Engineer: The target is a DNA-binding response regulator of the NarL/FixJ family from Armatimonas, possibly just one domain of it. The binder is an antibody Fv.

Target sequence: MIEPEALKQAPSACPLSPAMLRLLQDAVALGTTNNKLLASHRGCPEETIKSLFYRINLALGTKSRSEAIMKAISEKWIDIKSDQH

Starting binder: VH: EVQLQESGPSLVKPSQTLSLTCSVTGDSVTDFFNSWIRKFPGNKLEYMGYIDFFGFTSYHPSLKSRISITRDTSKNQYYLQLNSVTTEDTATYYCASGNGLVWGAGTTVTVSS VL: DIVLTQSPATLSVTPGDSVSLSCRASQSVKNYLHWYQQKSHESPRLLIKYASTSASGIPSRFSGSGSGTDFTLSINSVETEDFGMYFCQQSRTSVRTFGGGTKLEIK

Modelled complex:
């Protein structure tokens, strides 16, 4: 049984799956959110990248891939690779 | 296919401002870290700076007082402005995106009277 | 800023030789060190990212090693297509810098 308020209201709780988090980490590491480049890196179809970003934006309430990355960094769910960024 | 294309003048007079455009096709300019890199005569490379996903910039310290990198998401372009050029700024200028994943062909700029 | 020193400046070899190119950083860059190839009349091409990870589509004869301040690009059995310039580049800091390059040329 899931408690919706706890999942929505926990500011440190991450609503993203491990696969979604890994995608955002890869995007920062490669410096791109491009479907073909991320798909090549991950070894998956482009459609998988598109679906993951769609679901990420839906889960976070964000409108762009860069906005989703910004939110994940601000929530400390992912790190920027450069220590000085 | 993501493609980058530099455009701008090939000749600029000393003390003027060098302005270059990178046109991005095949994806949004906001989906990349977008960089300017130049190659001097003598095969030396300089990482001039970049603009990140969020619009924040970082510049090489030797250029900090003269350089600006900006973008226009509606035109899917990003830009280099280098003020007060001298003959030392003669180089081939490259736009590059995605931490070196995609490069333009380069444009040669000569600074001469 | 972080200075990267590449050596040798020029390396003359016969196809089939195995070679190592050095990049040394003025301070630790951890594993934030990347290698590029630039052939005549071409744009730079990423070979190795994060010291030792091959970029997509790079031949297995290219490999990278090192961490901190000392890094090596190795080319096993140099092919004629490998001649050109090789640059290291660090992204440990927001001010990114290149090394001075090593020219790989035919003996």
């Amino acid at each position: 049984m899931i408690e919706p308020e706890a999942l929505k209201q926990a500011p440190s709780a991450c609503p993203l799956s491990p696969a979604m988090l890994r995608l955002l980490q890869d995007a920062v590491a490669l410096g791109t959110t491009n479907n073909k480049l991320l798909a090549s890196h991950r070894g998956c179809p482009e459609e998988t990248i598109k679906s993951l970003f769609y679901r990420i934006n839906l889960a976070l309430g964000t409108k762009s891939r860069s906005e989703a990355i910004m939110k994940a960094i601000s929530e400390k769910w992912i790190d920027i690779k450069s220590d000085q960024h | 296919e993501v493609q980058l294309q530099e455009s701008g003048p090939s000749l600029v007079k000393p003390s003027q401002t060098l302005s270059l455009t990178c046109s991005v096709t095949g994806d949004s300019v906001t989906d990349f870290f977008n960089s300017w890199i130049r190659k001097f005569p003598g095969n030396k490379l300089e990482y001039m700076g970049y603009i990140d996903f969020f619009g924040f910039t970082s510049y090489h310290p030797s250029l900090k007082s003269r350089i600006s990198i900006t973008r226009d998401t509606s035109k899917n372009q990003y830009y280099l402005q280098l003020n007060s050029v001298t003959t030392e700024d003669t180089a081939t200028y490259y736009c590059a995106s995605g931490n070196g994943l995609v490069w333009g062909a380069g444009t040669t700029v000569t600074v001469s009277s | 800023d972080i200075v990267l020193t590449q050596s040798p400046a020029t390396l003359s070899v016969t196809p089939g030789d195995s070679v190592s190119l050095s990049c040394r950083a003025s301070q630790s860059v951890k594993n934030y060190l990347h290698w590029y190839q630039q052939k005549s009349h071409e744009s730079p091409r990423l070979l190795i990212k994060y010291a030792s990870t091959s970029a997509s589509g790079i031949p297995s004869r290219f490999s990278g090693s090192g961490s901190g301040t000392d890094f090596t690009l190795s080319i096993n059995s140099v092919e004629t297509e490998d001649f050109g310039m090789y640059f290291c580049q660090q992204s440990r800091t927001s001010v990114r810098t290149f090394g001075g390059g090593t020219k790989l040329e035919i003996k």

Where on the target does it sit?

Analyst: The site centers on helical residues Ala27 to Leu30 and the loop from Gly31 to Asn34. Around them lie Leu37, Ser40 and His41, a helical patch of Ser66, Ile69, Met70 and Ile73, and the tail from Ser82 to His85. All structures and binding outcomes here are computed, and none is measured.

Numbering is sequential along each chain. H: and L: mark the binder's heavy and light chains, and target residues have no prefix. Each step is compared with the template, the best design so far.

Engineer: H:Phe56, in CDR-H2, has no steady contact with the target. Would you expect H:Phe56→Tyr to help this binder engage?

Analyst: No, it is predicted to hinder engagement, so the template stays. The variant has no reliable pose. Since the original ring makes no lasting contact, the contacts don't explain why an added hydroxyl matters.

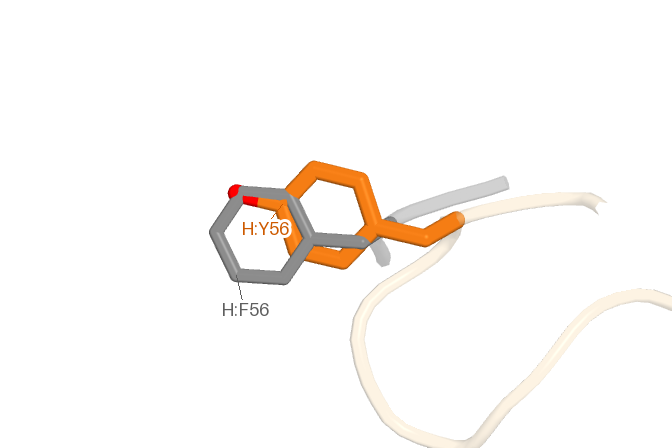
H:Phe56→Tyr, with the old side chain in gray and the new one in orange; target residues, blue in these close-ups, are too distant to appear here. In every panel, a dashed line is a polar contact in that particular model; some don't hold up in repeat predictions, and the text doesn't count them.

Engineer: H:Phe53, in the same loop, rests against Ala27, Gly31, Thr32, Thr33 and Ile69. With H:Phe53→Tyr, does the binder become less sticky toward the target?

Analyst: Yes, much less sticky by the prediction, and the complex can't be modelled with confidence. The phenyl ring is closely surrounded, so a hydroxyl at its tip may lack both room and a hydrogen-bond partner. Phenylalanine stays.

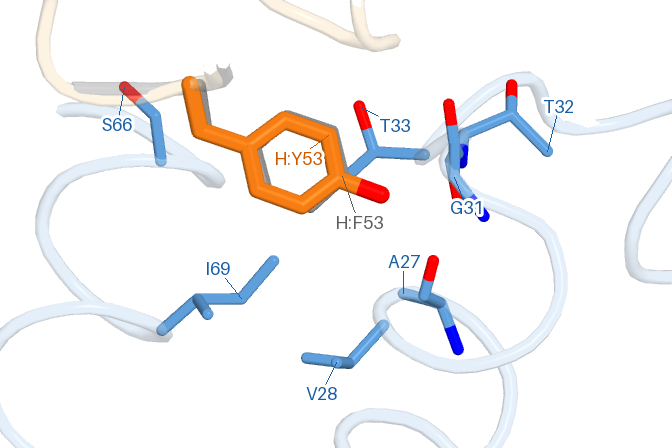
H:Phe53→Tyr, laid onto the earlier design's pose, with target Ala27, Val28, Gly31, Thr32, Thr33, Ser66 and Ile69.

Engineer: L:Lys49 is a framework residue that just brushes Leu30 and His41. Is the L:Lys49→Ala variant worth pursuing for binding?

Analyst: No, it is predicted to bind far worse, with no dependable placement on the target. Lysine offers a long hydrocarbon stem that can lie against a leucine and an amine that can hydrogen-bond to a histidine. Alanine offers neither, though such faint contacts only partly account for so large a loss.

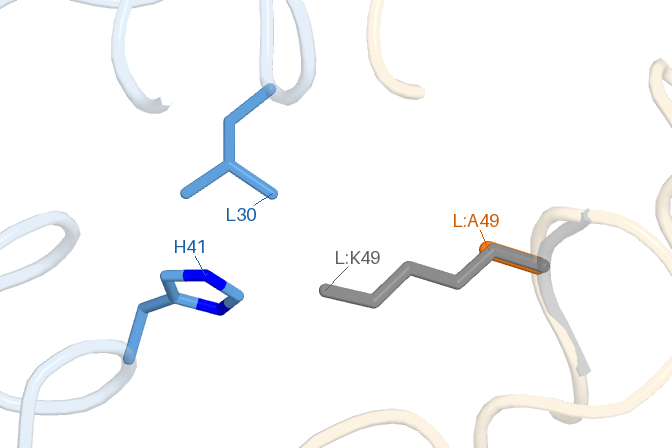
L:Lys49→Ala, laid onto the earlier design's pose, with target Leu30 and His41.

Engineer: H:Asp27, in CDR-H1, lies against Asn34 and hydrogen-bonds to it. Does H:Asp27→Tyr weaken or strengthen binding?

Analyst: It weakens predicted binding and leaves the pose uncertain. A short carboxylate is a good acceptor for an asparagine's amide, and the bulky ring probably can't reproduce that geometry. The template keeps aspartate.

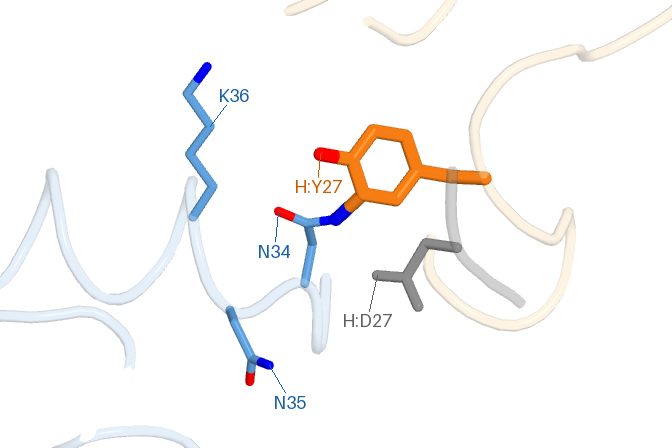
H:Asp27→Tyr, with target Asn34, Asn35 and Lys36.

Engineer: H:Asn99, in CDR-H3, hydrogen-bonds to the backbone of Ala29 and presses against Leu30. If the template acquires H:Asn99→Phe, which direction would binding move?

Analyst: Most likely far downward, and no trustworthy pose emerges. Phenylalanine might seem a natural neighbor for a leucine, but its side chain can't hydrogen-bond to the target's backbone. I infer that this spot needs a compact polar group.

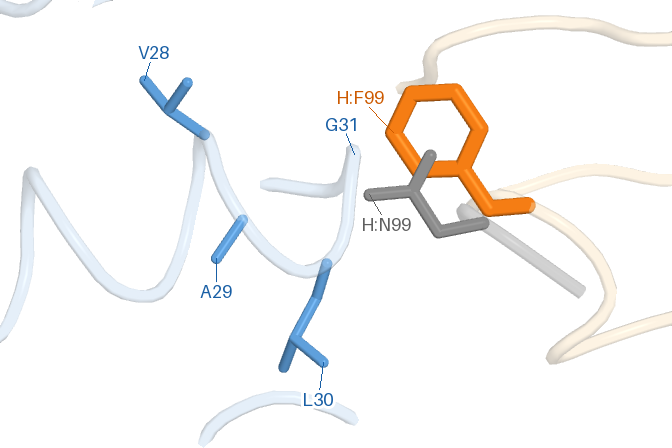
H:Asn99→Phe, with target Val28, Ala29, Leu30 and Gly31.

Engineer: H:Phe32, in CDR-H1, sits against Thr32, Asn34 and Leu37. Is the binder worse than the template after H:Phe32→Tyr?

Analyst: No, it is predicted to bind far better, and it becomes the template. The ring still meets Thr32 and Asn34, and although the Leu37 contact drops away, a hydrogen bond to Asn34 appears. The likely reason is that the hydroxyl finds a polar partner while the ring keeps most of its packing.

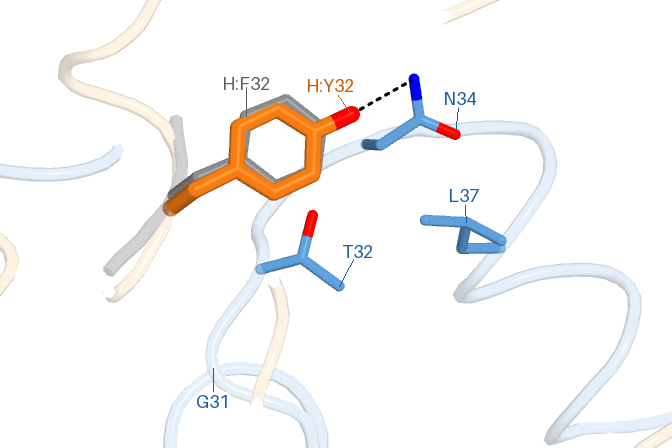
H:Phe32→Tyr, with target Gly31, Thr32, Asn34 and Leu37.

Engineer: Next door, H:Phe33 forms a backbone-to-backbone hydrogen bond with Gly31 and, in this template, leans on Gly31 and Ile80. Would you expect H:Phe33→Gln to help engagement?

Analyst: No, it should hinder it severely, and the modelling settles on no clear pose. Glutamine could make the same backbone bond in principle, so the loss probably comes from the side chain. Glycine leaves the target's backbone exposed, and a flat ring can cover it better than a flexible amide can.

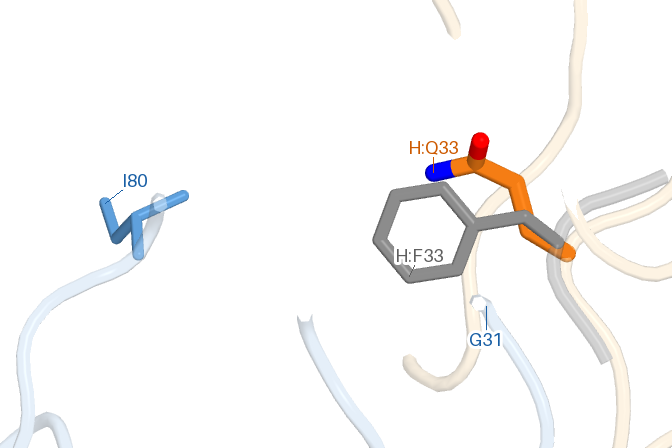
H:Phe33→Gln, with target Gly31 and Ile80.

Engineer: H:Phe53 now touches Val28 as well as Ala27, Gly31, Thr32, Thr33 and Ile69. Does H:Phe53→Trp make the binder less sticky?

Analyst: Yes, it is predicted to be far less sticky, and its position on the target is unresolved. Tyrosine and tryptophan both keep an aromatic ring while adding size and a polar group. That suggests a space closely fitted to phenylalanine, which stays.

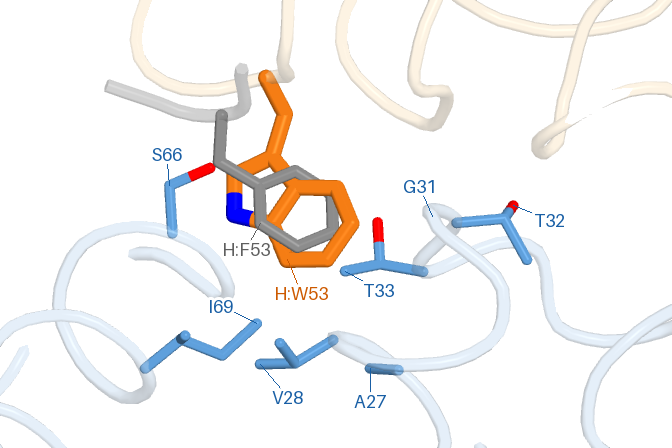
H:Phe53→Trp, with target Ala27, Val28, Gly31, Thr32, Thr33, Ser66 and Ile69.

Engineer: H:Asp31, in CDR-H1, hydrogen-bonds through its backbone to Thr32. It also bonds to Thr33, both backbone to backbone and through a side chain. Is H:Asp31→Asn worth pursuing?

Analyst: Yes, it is predicted to bind better, so the template now carries H:Asn31 alongside H:Tyr32. The same hydrogen bonds remain, so the contacts don't explain the gain. One possibility is that a neutral amide of similar shape costs less to strip of water than a carboxylate does.

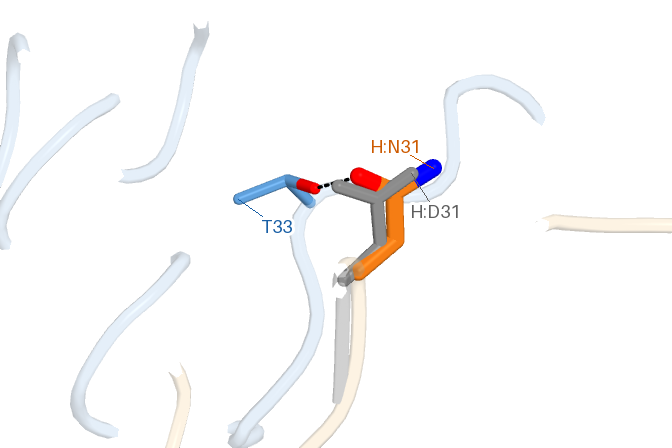
H:Asp31→Asn, with target Thr33.

Engineer: In this template H:Asn99 bonds to the Ala29 backbone, shares a backbone-to-backbone bond with Leu30 and rests on Leu30. Does H:Asn99→Gln weaken or strengthen binding?

Analyst: It greatly weakens predicted binding. Glutamine keeps both Leu30 interactions but loses the bond to Ala29, and new contacts from H:Leu101 to Thr32 and Leu37 don't compensate. The extra methylene probably carries the amide out of position. Together with the phenylalanine result, this suggests that both length and polarity matter, and asparagine stays.

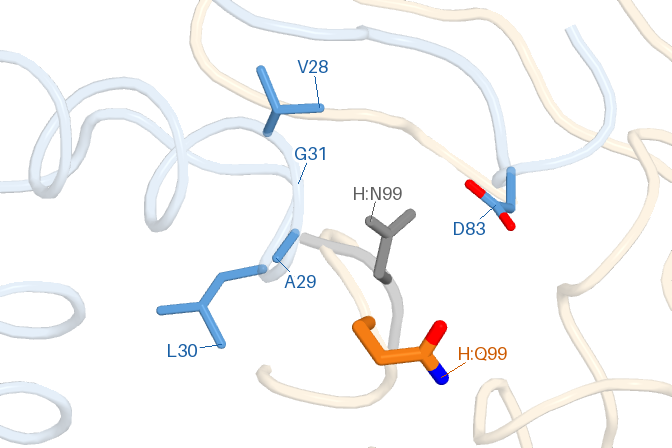
H:Asn99→Gln, with target Val28, Ala29, Leu30, Gly31 and Asp83.

Engineer: L:Tyr50, in CDR-L2, lies against Ala29 and hydrogen-bonds to its backbone. If the template acquires L:Tyr50→Ser, which way would binding move?

Analyst: Downward, according to the prediction. Serine makes no lasting contact with the target. It has a hydroxyl too, but presumably the tyrosine ring is needed to carry that group across to Ala29, and it supplies packing along the way. Tyrosine is kept.

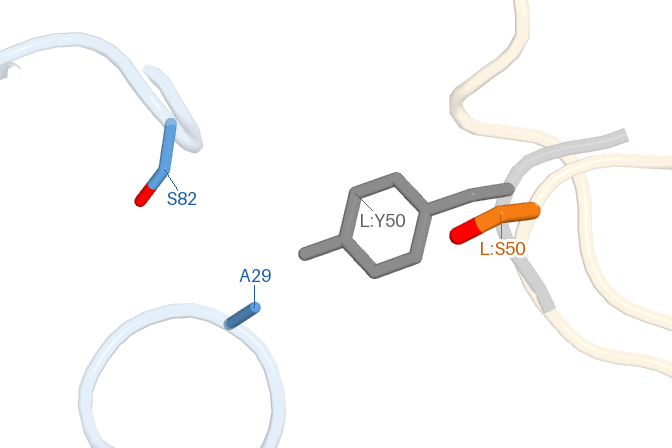
L:Tyr50→Ser, with target Ala29 and Ser82.

Engineer: With H:Asn31 in place, H:Phe53 contacts Ala27, Gly31, Thr32, Thr33 and Ile69. Is the binder worse than this template after H:Phe53→Trp?

Analyst: Yes, it is predicted to bind far worse, and this time there is a pose to read. Tryptophan keeps Ala27, Gly31, Thr32 and Ile69 and reaches Val28, but it loses Thr33. The neighboring H:Phe54 also loses its contact with Ile69. The larger ring seems to disturb how the two aromatics sit together, which fits the limited room inferred from the earlier substitutions here.

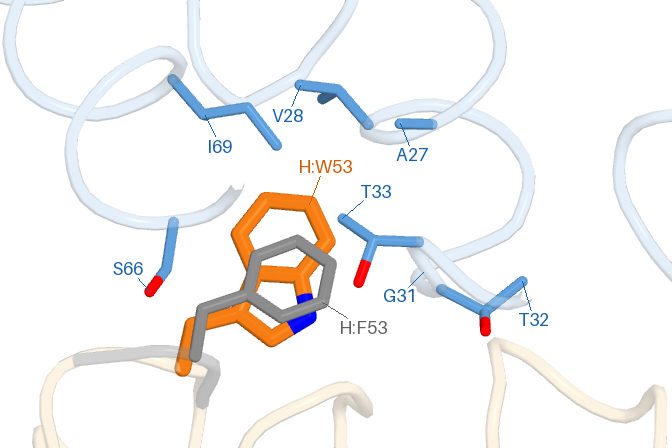
H:Phe53→Trp, with target Ala27, Val28, Gly31, Thr32, Thr33, Ser66 and Ile69.

Engineer: L:Ser94, in CDR-L3, only grazes Asp83, Gln84 and His85. Would you expect L:Ser94→Tyr to help the binder engage?

Analyst: No, it is expected to hinder engagement, so serine stays. Tyrosine does settle against Gln84, and H:Leu101 picks up Leu37, so the contacts alone don't account for the decline. The target's polar tail may be too mobile to reward a large ring.

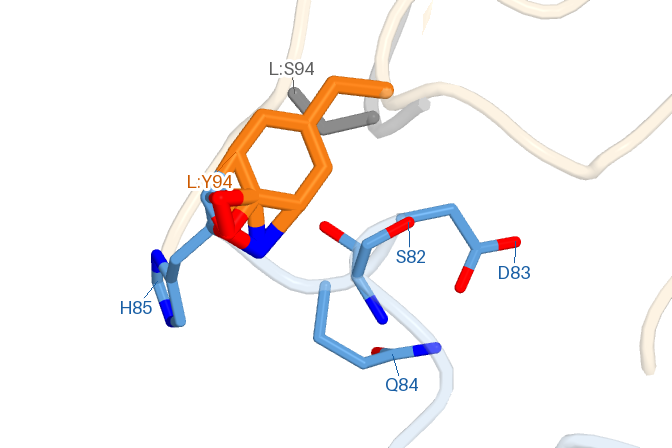
L:Ser94→Tyr, with target Ser82, Asp83, Gln84 and His85.

Engineer: H:Gly98, in CDR-H3, makes only glancing contact with Leu30 and Gly31. With H:Gly98→Ser, does the binder become less sticky?

Analyst: Yes, far less sticky in the prediction, even though serine meets Thr32 and L:Arg92 gains a backbone hydrogen bond to Ser82. Those additions don't explain the loss. Glycine may allow a close approach, or a backbone shape that positions H:Asn99, that even a small side chain upsets. The template keeps glycine.

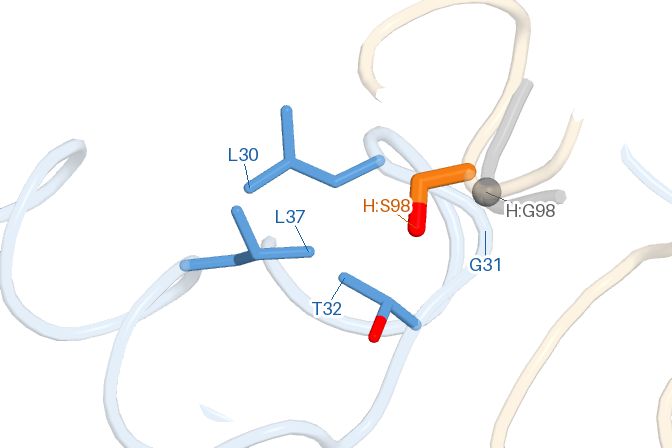
H:Gly98→Ser, with target Leu30, Gly31, Thr32 and Leu37.

Engineer: L:Thr93, in CDR-L3, lightly touches Gln84 and His85. Is L:Thr93→Leu worth pursuing?

Analyst: Not for binding, which is predicted to stay about the same. Leucine has no consistent contact with the target, and threonine had little to lose, so the position probably contributes little. The template is unchanged.

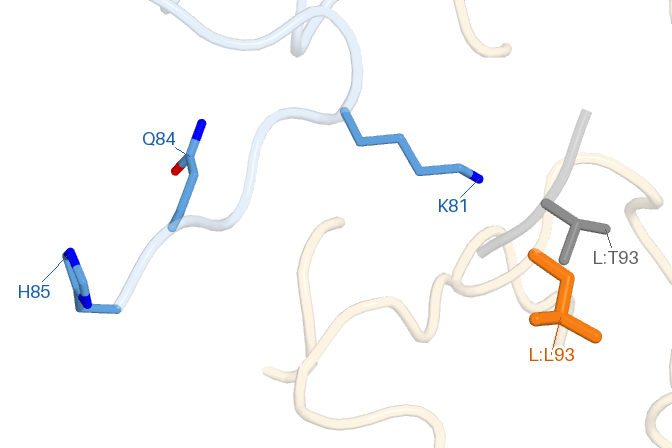
L:Thr93→Leu, with target Lys81, Gln84 and His85.

Engineer: Which design comes out best overall?

Analyst: The one carrying H:Asp31→Asn + H:Phe32→Tyr. It is predicted to bind far better than the starting design, and its interface is modelled with confidence.

Final binder: VH: EVQLQESGPSLVKPSQTLSLTCSVTGDSVTNYFNSWIRKFPGNKLEYMGYIDFFGFTSYHPSLKSRISITRDTSKNQYYLQLNSVTTEDTATYYCASGNGLVWGAGTTVTVSS VL: DIVLTQSPATLSVTPGDSVSLSCRASQSVKNYLHWYQQKSHESPRLLIKYASTSASGIPSRFSGSGSGTDFTLSINSVETEDFGMYFCQQSRTSVRTFGGGTKLEIK

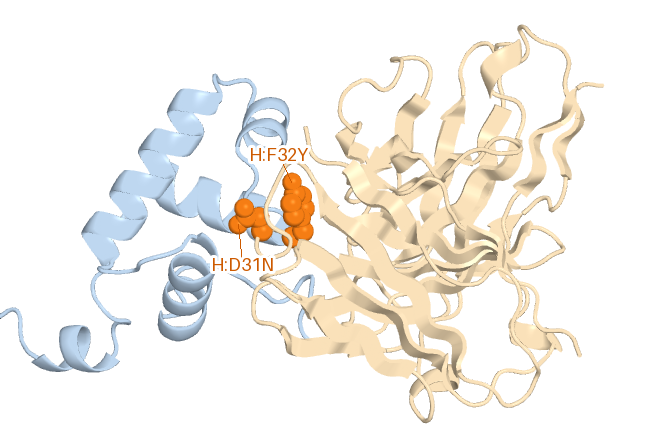
The whole final complex, with the target in pale blue, the binder in pale orange and the side chains that differ from the start as orange spheres.

Engineer: So what does this target want from a binder?

Analyst: The predictions favor a close fit to the stretch from Ala27 to Asn34, with much of the hydrogen bonding directed at its backbone. In CDR-H1, that means a short acceptor at H:Asp27 and a hydroxyl-bearing ring at H:Tyr32, both bonding to Asn34. It also means a neutral amide at H:Asn31 beside Thr32 and Thr33, and an aromatic ring at H:Phe33 over Gly31.

The Ala29 backbone is best served by the short amide of H:Asn99, next to H:Gly98, and by the long reach of L:Tyr50. H:Phe53 bridges the target's loop and Ile69, where a plain phenyl ring is favored. L:Lys49, in the final model, rests on Leu30 and hydrogen-bonds to His41. H:Phe54 on the Ile69, Met70 and Ile73 patch, H:Leu101 on Leu30 and L:Ser56 bonding to Ser40 complete the interface, though no step tests them.

The predictions disfavor enlarging H:Phe53, H:Gly98 or H:Asn99, replacing the rings of H:Phe33 or L:Tyr50 with smaller polar groups, and trimming L:Lys49. Tyrosine is also disfavored in place of H:Asp27 or H:Phe56, and the bulkier CDR-L3 side chains tried near the target's tail bring no predicted gain. What the models favor is keeping the shape that already fits and adjusting its polarity where the target offers a partner.